A lone tyrosine, set on a strand between an arginine-rich loop and a patch of nonpolar side chains, marked the site addressed on the bacterial small ribosomal subunit protein bS16. The binder was a helical minibinder of 63 residues. All structures and binding outcomes described here were computed, not measured.

Target sequence: MLKIKLTPTGKRNHRQYRIVVAEDREKLTGNIIEHLGHFDPHAKADQVKLNRDLYQSWLAKGAQPTQTIRALVAKSQMVSPANH

Starting binder: MPPLDEEELPMYFHAVAIGGSPELTIAMFDEMIEDEPDPEWRARYRRIRDYYIEEIRRRRRLQ

Folding the sequences together gives this model.
Amino acid sequence: MLKIKLTPTGKRNHRQYRIVVAEDREKLTGNIIEHLGHFDPHAKADQVKLNRDLYQSWLAKGAQPTQTIRALVAKSQMVSPANH
Amino acid sequence: MPPLDEEELPMYFHAVAIGGSPELTIAMFDEMIEDEPDPEWRARYRRIRDYYIEEIRRRRRLQ
């Protein structure tokens, strides 16, 4: 099963995350299929950078976002201009 | 209750800010624990979650 999740990157004392499409943990191989964006919890502004079109295309293919990803995307939409 | 360290605090405040409810915030911590490959950071996330749960309980008792 394809998941959309955070994967850690950067130094252990300064955690950052990539937003990725990956296979389910059943394999535990860390197979990253696609990079969708970046999350830096230490940034003062623009903590979440997401390729929204690519994110939507993977949702349409059945990739399942975690609750953390859903919350990050929802918060980002509140700050970004709304699409009609 | 032991305080969260400099690496743990940003994760705590971010999760609390975007979680929407205590139940959803705890679910986000559980996801971070499950998806974390580093056993040290899994333990850190577990401590952050437990810290949050205790703070919610403490606030409710003080009300």

At the start, binder helix 1 lay against target Phe39, Pro41, His42 and Leu72, helix 2 ran past target Thr66 to Ala71, and helix 3 reached target Arg15 and the tyrosine, Tyr17. Each variant was made from the best design so far, called the reference, and compared with it. Changes always refer to binder residues.

The first variant, Asp35Glu, lengthened a helix 2 acid that formed a salt bridge with target Lys3. This binder was predicted to bind about as strongly as the reference, which stayed in place. The glutamate paired with both Lys3 and Lys5 of the target, but an extra salt bridge probably counted for little where water could compete.

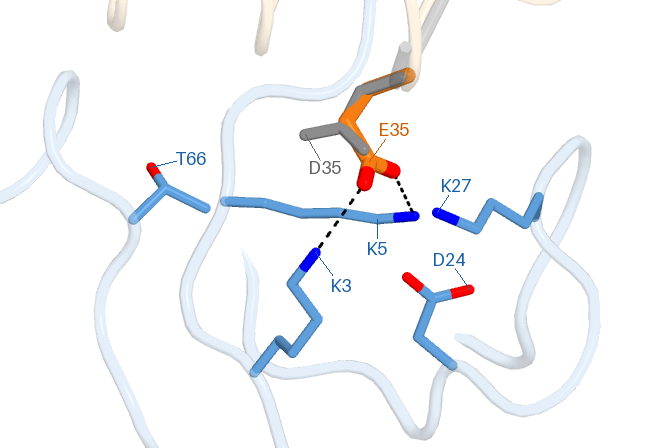
Asp35Glu near target Lys3, Lys5 and Lys27, with the old side chain in gray, the new one in orange and target residues in blue. The close-ups each come from a single predicted structure, whose polar contacts are dashed; some don't hold up in repeat predictions, and the text doesn't count them.

His14Ala and Ala15Val came together in helix 1, where the histidine rested on target Phe39 and Leu72 and the alanine had no lasting partner. The pair improved predicted binding and became the reference. Ala14 sat against target Phe39 and Pro41, binder Ile18 also reached that phenylalanine, and Val15 stayed clear of the target. A smaller residue at 14 may have let the helix settle onto the nonpolar patch, though neither change was tested alone.

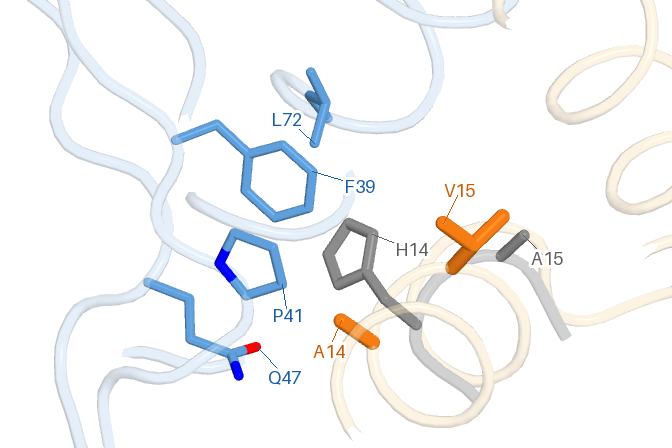
His14Ala and Ala15Val, with target Phe39, Pro41, Gln47 and Leu72.

Asp38Glu altered a residue in the loop after helix 2 that only grazed target Arg15. Once it was in place, the modelled binder held the target much as before, and the change was not kept. The longer acid still only brushed that arginine.

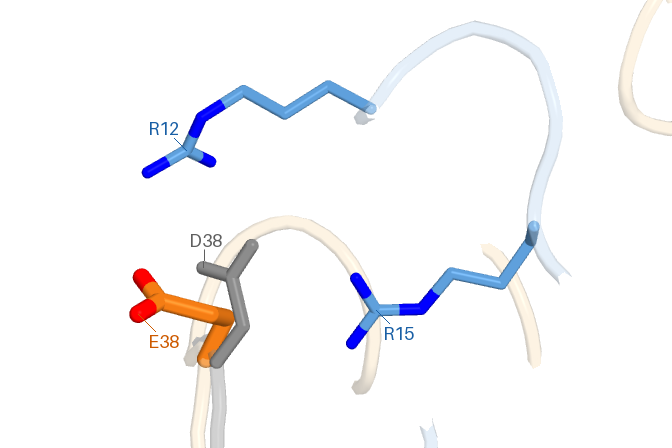
Asp38Glu beside target Arg12 and Arg15.

Glu6Ser replaced a helix 1 residue with no stable target contact. When it was introduced, the computed verdict was essentially no change, and the reference stood. Serine found no partner either, as suited a position outside the interface.

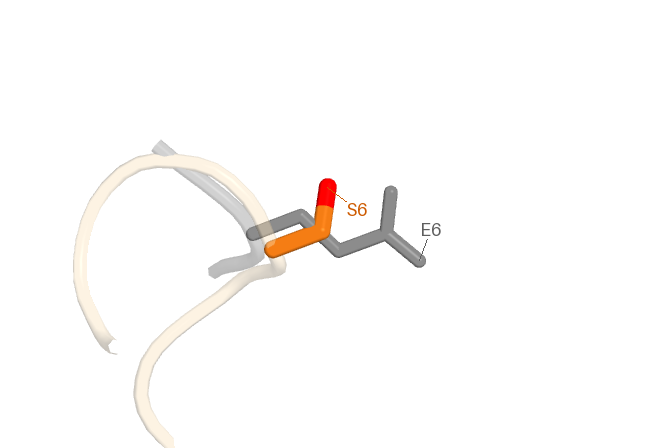
Glu6Ser, with no target residue near enough to be drawn.

Glu34Asp shortened a helix 2 side chain that lay against target Lys27 in a salt bridge. Following this change, predicted binding was about the same, so Glu34 stayed. The aspartate lost touch with the lysine, which suggested that the bridge contributed little.

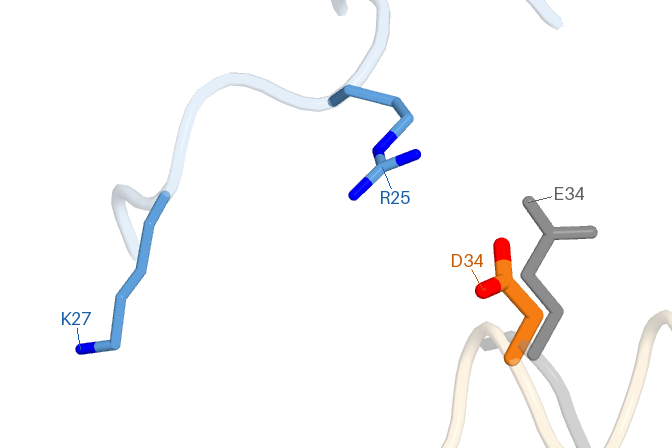
Glu34Asp near target Arg25 and Lys27.

The next variant combined Ala17Trp in helix 1, Met28Tyr in helix 2 and Pro37Tyr in the loop. Ala17 made a backbone hydrogen bond to target Lys75, Met28 covered target Thr68 and Ala71, and Pro37 met target Pro8. This binder was predicted to bind more weakly than the reference and was dropped. The three aromatics reached further, to target Val79, Gln67 and Leu28 respectively, while binder Leu24 left target Ala71. Their bulk may have disturbed the fit, but no single change could be blamed.

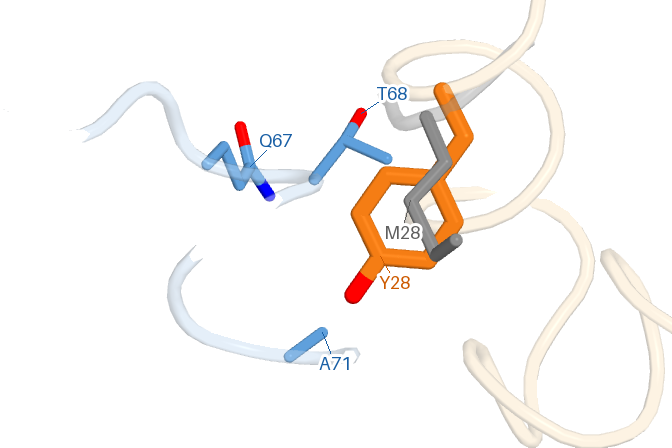
Met28Tyr against target Gln67, Thr68 and Ala71.

Glu34Val removed the charge that helix 2 presented to target Lys27. It did not appreciably move predicted binding and was not carried forward. Valine made no lasting contact, a second sign that this salt bridge was dispensable.

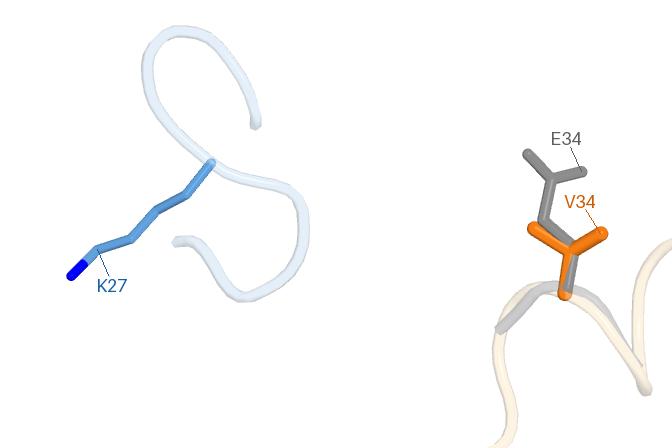
Glu34Val beside target Lys27.

Pro10Ala, Ala27Val and Trp41Met placed one change in each helix. Pro10 leaned on target His42, Ala27 skimmed target Gln67, and Trp41 lay on target Arg15 while hydrogen bonding to the backbone of target Arg12. Once all three were made, the binder was predicted to bind more tightly, and it became the reference. Val27 now pressed on target Gln67, Met41 lay along both arginines, and Ala10 made only light contact. Better nonpolar packing on the stems of these polar side chains was a plausible reason, although the credit could not be divided.

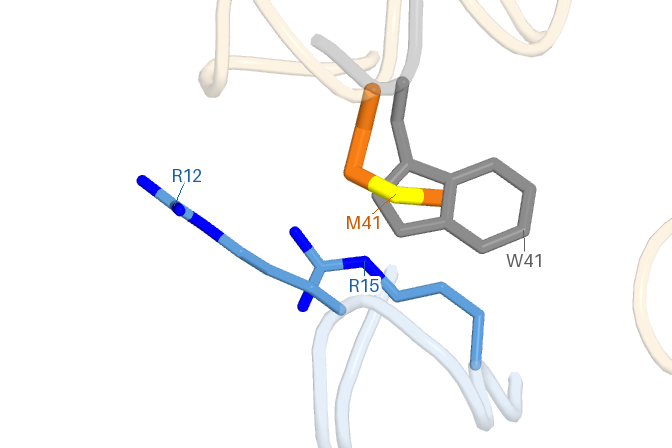
Trp41Met with target Arg12 and Arg15.

Met11Ile changed a helix 1 residue that touched target Tyr17 and Pro41. With it introduced, the computed verdict was improvement, and it joined the reference. Isoleucine kept only the proline contact, but binder Glu7 and Arg44 gained hydrogen bonds to the backbone of target Arg15 and Arg12, respectively. The shorter, branched side chain may have let the binder sit closer to that target loop.

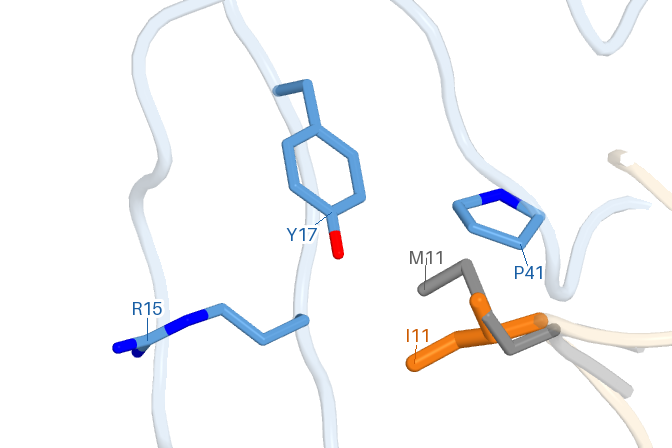
Met11Ile among target Arg15, Tyr17 and Pro41.

Glu31Ile replaced a helix 2 acid that hydrogen bonded to the backbone of target Gln67 and Thr68 and to the threonine's side chain. Following the change, predicted binding was greatly reduced, and Glu31 was retained. Isoleucine scarcely reached these residues and made none of the bonds. The first turn of a helix exposes backbone amide groups, and the glutamate probably capped them on the target, which a hydrocarbon could not do.

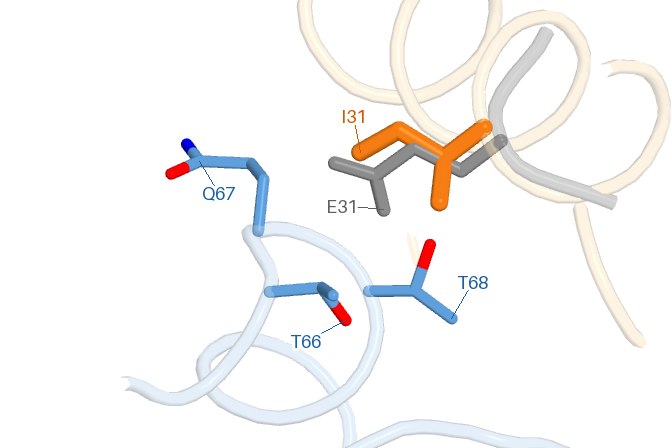
Glu31Ile facing target Thr66, Gln67 and Thr68.

Tyr45Asn was evaluated in helix 3, where the binder's tyrosine lay against target Tyr17 and hydrogen bonded to it. This binder was predicted to bind more strongly than the reference and replaced it. Asparagine hardly touched the target tyrosine, and binder Arg44 came close to the like charge of target Arg15. These contacts did not explain the gain.

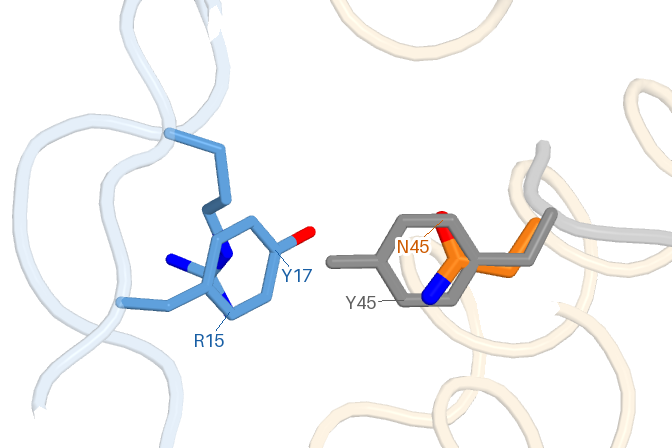
Tyr45Asn near target Arg15 and Tyr17.

Val27Ala and Asp35Arg both fell in helix 2, where the valine rested on target Gln67 and the aspartate by now only skirted target Lys5, Leu6 and Pro8. The pair impaired predicted binding and was set aside. Ala27 made little contact, Arg35 sat near target Lys3 and Lys5, and binder Glu31 lost its bonds to the target backbone. Charge repulsion, lost packing or both could have unseated the helix.

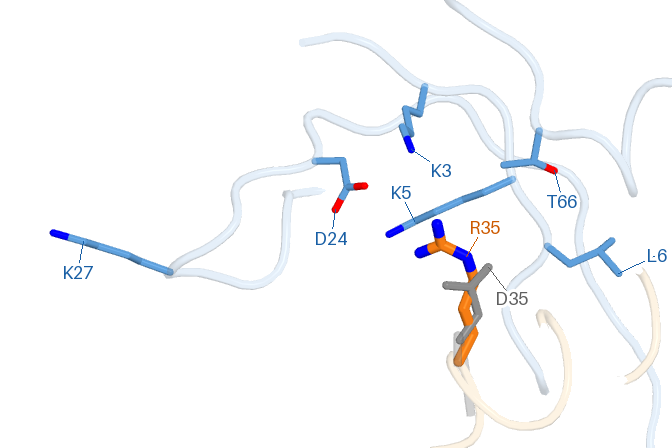
Asp35Arg with target Lys3, Lys5, Leu6 and Lys27.

Ile11Asp, Asp35Phe and Asp38Trp were made together. Ile11 sat on target Pro41, Asp35 lay loosely by target Lys5, and Asp38 now formed a salt bridge with target Arg12. Once these were in, the modelled binder held the target far more loosely, and the reference was unchanged. Asp11 made only glancing contacts, Phe35 met target Lys5 and Thr66, and Trp38 lay on target Arg12. The backbone bonds that had arrived with Ile11 disappeared. A charge beside the nonpolar patch and the loss of two acids near basic residues were both plausible causes.

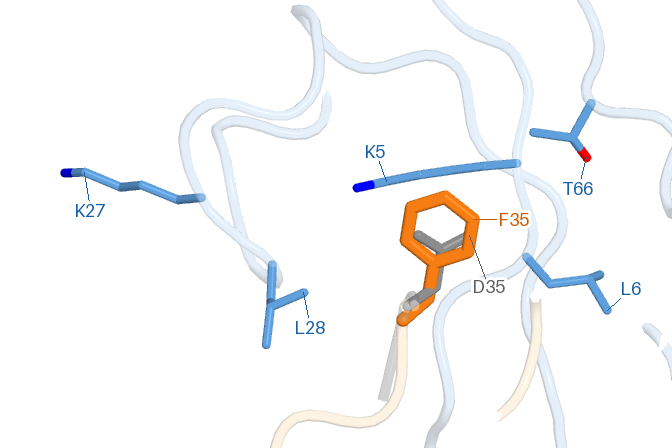
Asp35Phe among target Lys5, Leu6, Lys27, Leu28 and Thr66.

Glu31Gln, Met32Glu and Asp38Pro altered the acid bonded to target Gln67 and Thr68, its helix 2 neighbour on target Tyr17, and the loop partner of target Arg12. With these introduced, the computed verdict was severe impairment, and none was kept. The binder could not be placed reliably on the target, so no new contacts could be read. A weaker helix cap, a charge against the tyrosine or a stiffened loop might each have contributed.

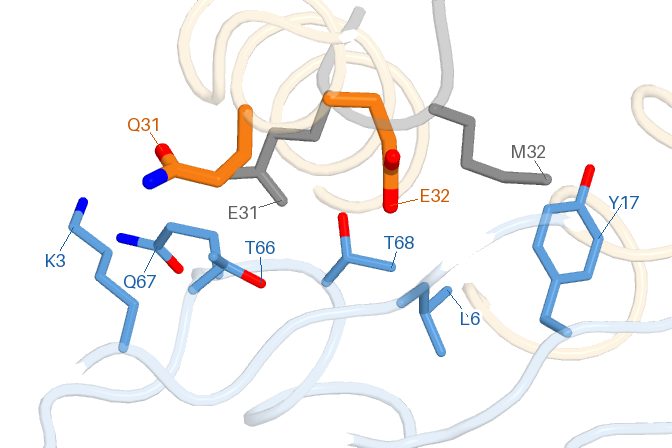
Glu31Gln and Met32Glu, with target Tyr17, Thr66, Gln67 and Thr68.

Met41Gln put a polar amide in helix 3 where methionine lay along target Arg12. Following the change, predicted binding was reduced, and Met41 stayed. Glutamine rested on target Arg15 instead. Since the two side chains were similar in length, the position seemed to prefer a nonpolar one.

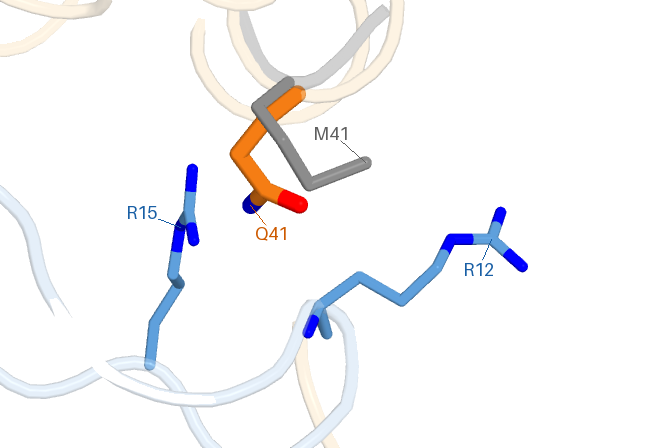
Met41Gln beside target Arg12 and Arg15.

Ile11Leu and Met28Leu were evaluated together, replacing the residue on target Pro41 and the one on target Thr68 and Ala71. This binder was predicted to bind more weakly than the reference and was discarded. The leucines kept those partners and added target Tyr17 and Gln67, respectively, while binder Ile18 lost target Lys75. Shape apparently mattered beyond hydrophobicity at one or both positions.

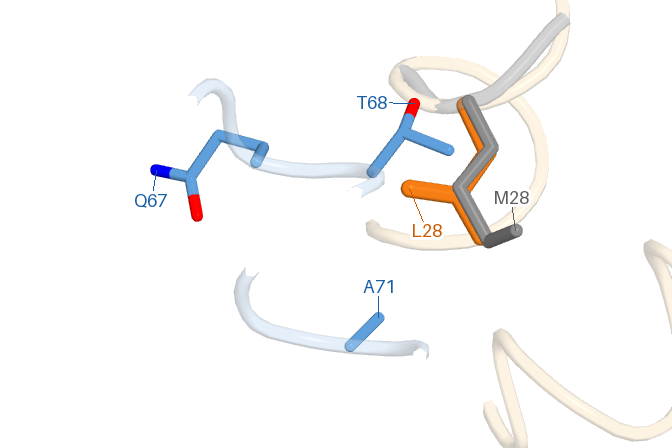
Met28Leu against target Gln67, Thr68 and Ala71.

Arg42Ala trimmed a helix 3 residue that had no regular target partner. It left predicted binding about where it was, and the reference stood. Alanine also made no contact, so this charge probably lay too far away to matter.

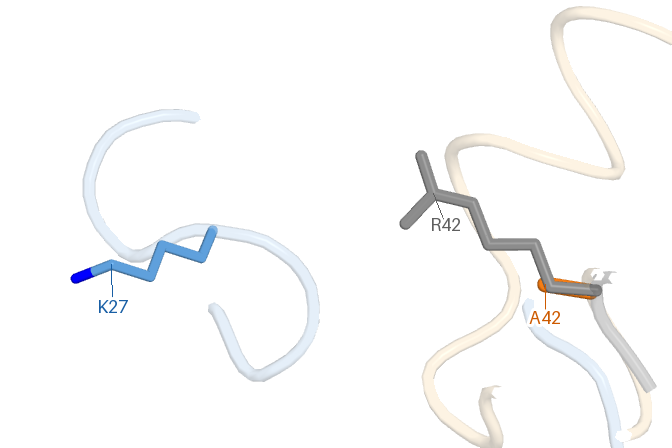
Arg42Ala, with target Lys27.

Met41Leu exchanged the helix 3 methionine on target Arg12 for a branched side chain. Once it was made, the binder was expected to bind much as before, and methionine was retained. Leucine touched both Arg12 and Arg15 of the target. Set beside the glutamine result, this suggested that either nonpolar residue could cover the carbon stem of an arginine.

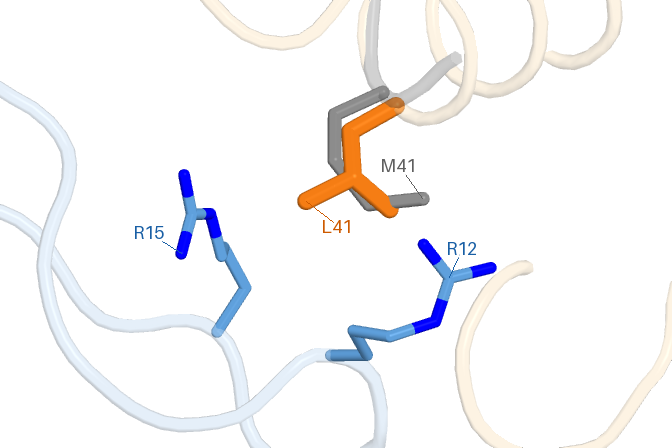
Met41Leu with target Arg12 and Arg15.

Ala10Arg and Arg44Glu changed a helix 1 residue resting on target His42 and a helix 3 residue that bonded to the backbone of target Arg12, close to target Arg15. With both introduced, the computed verdict was a large impairment, and the variant was rejected. Arg10 hydrogen bonded to target His42 and Glu44 formed a salt bridge with target Arg12, but the backbone bond was gone and binder Ile18 came away from target Ala71 and Lys75. The new polar contacts may have cost packing elsewhere, though the two changes were not separated.

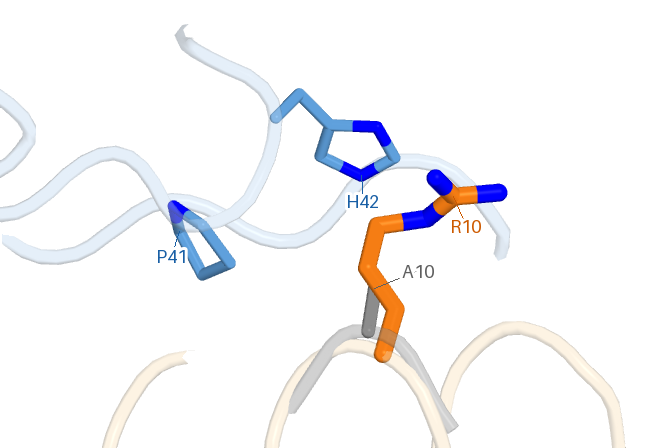
Ala10Arg beside target Pro41 and His42.

The best design overall was the reference established by Tyr45Asn, which also carried Pro10Ala, Met11Ile, His14Ala, Ala15Val, Ala27Val and Trp41Met. It was predicted to bind far better than the starting design, with a confidently modelled interface.

Final binder: MPPLDEEELAIYFAVVAIGGSPELTIVMFDEMIEDEPDPEMRARNRRIRDYYIEEIRRRRRLQ

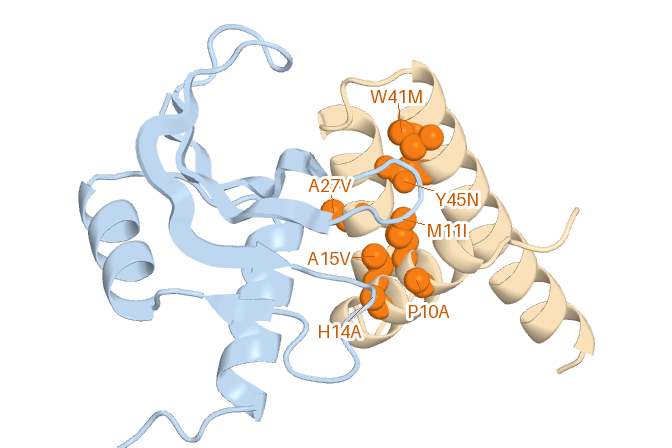
The whole final complex, with the target in pale blue, the binder in pale orange and side chains that differ from the start as orange spheres.

The predictions favored a binder anchored by glutamate at 31, hydrogen bonded to the start of the target helix at Gln67 and Thr68. Around it they favored modest nonpolar side chains: Ile11, Ala14 and Ile18 across the patch formed by target Phe39, Pro41 and Leu72, Val27 and Met28 on the target helix, and Met32 on target Tyr17. Of these, only Ile11 was tested in isolation. Binder position 41 did better with methionine or leucine than with glutamine, and position 45 with asparagine than with tyrosine. Binder Glu36, Asp38 and Glu40 complemented the target's loop arginines, while binder Glu7 and Arg44 held that loop's backbone. Binder positions 6, 34 and 42 tolerated the changes tried.

The predictions argued most clearly against losing the acid at 31. With less certainty, since the changes came in groups, they also disfavored aspartate at 11, leucines at 11 and 28, arginine at 35 facing the target's lysines, Arg10 combined with Glu44, and added aromatic bulk. Extra contacts alone were a poor guide to predicted binding.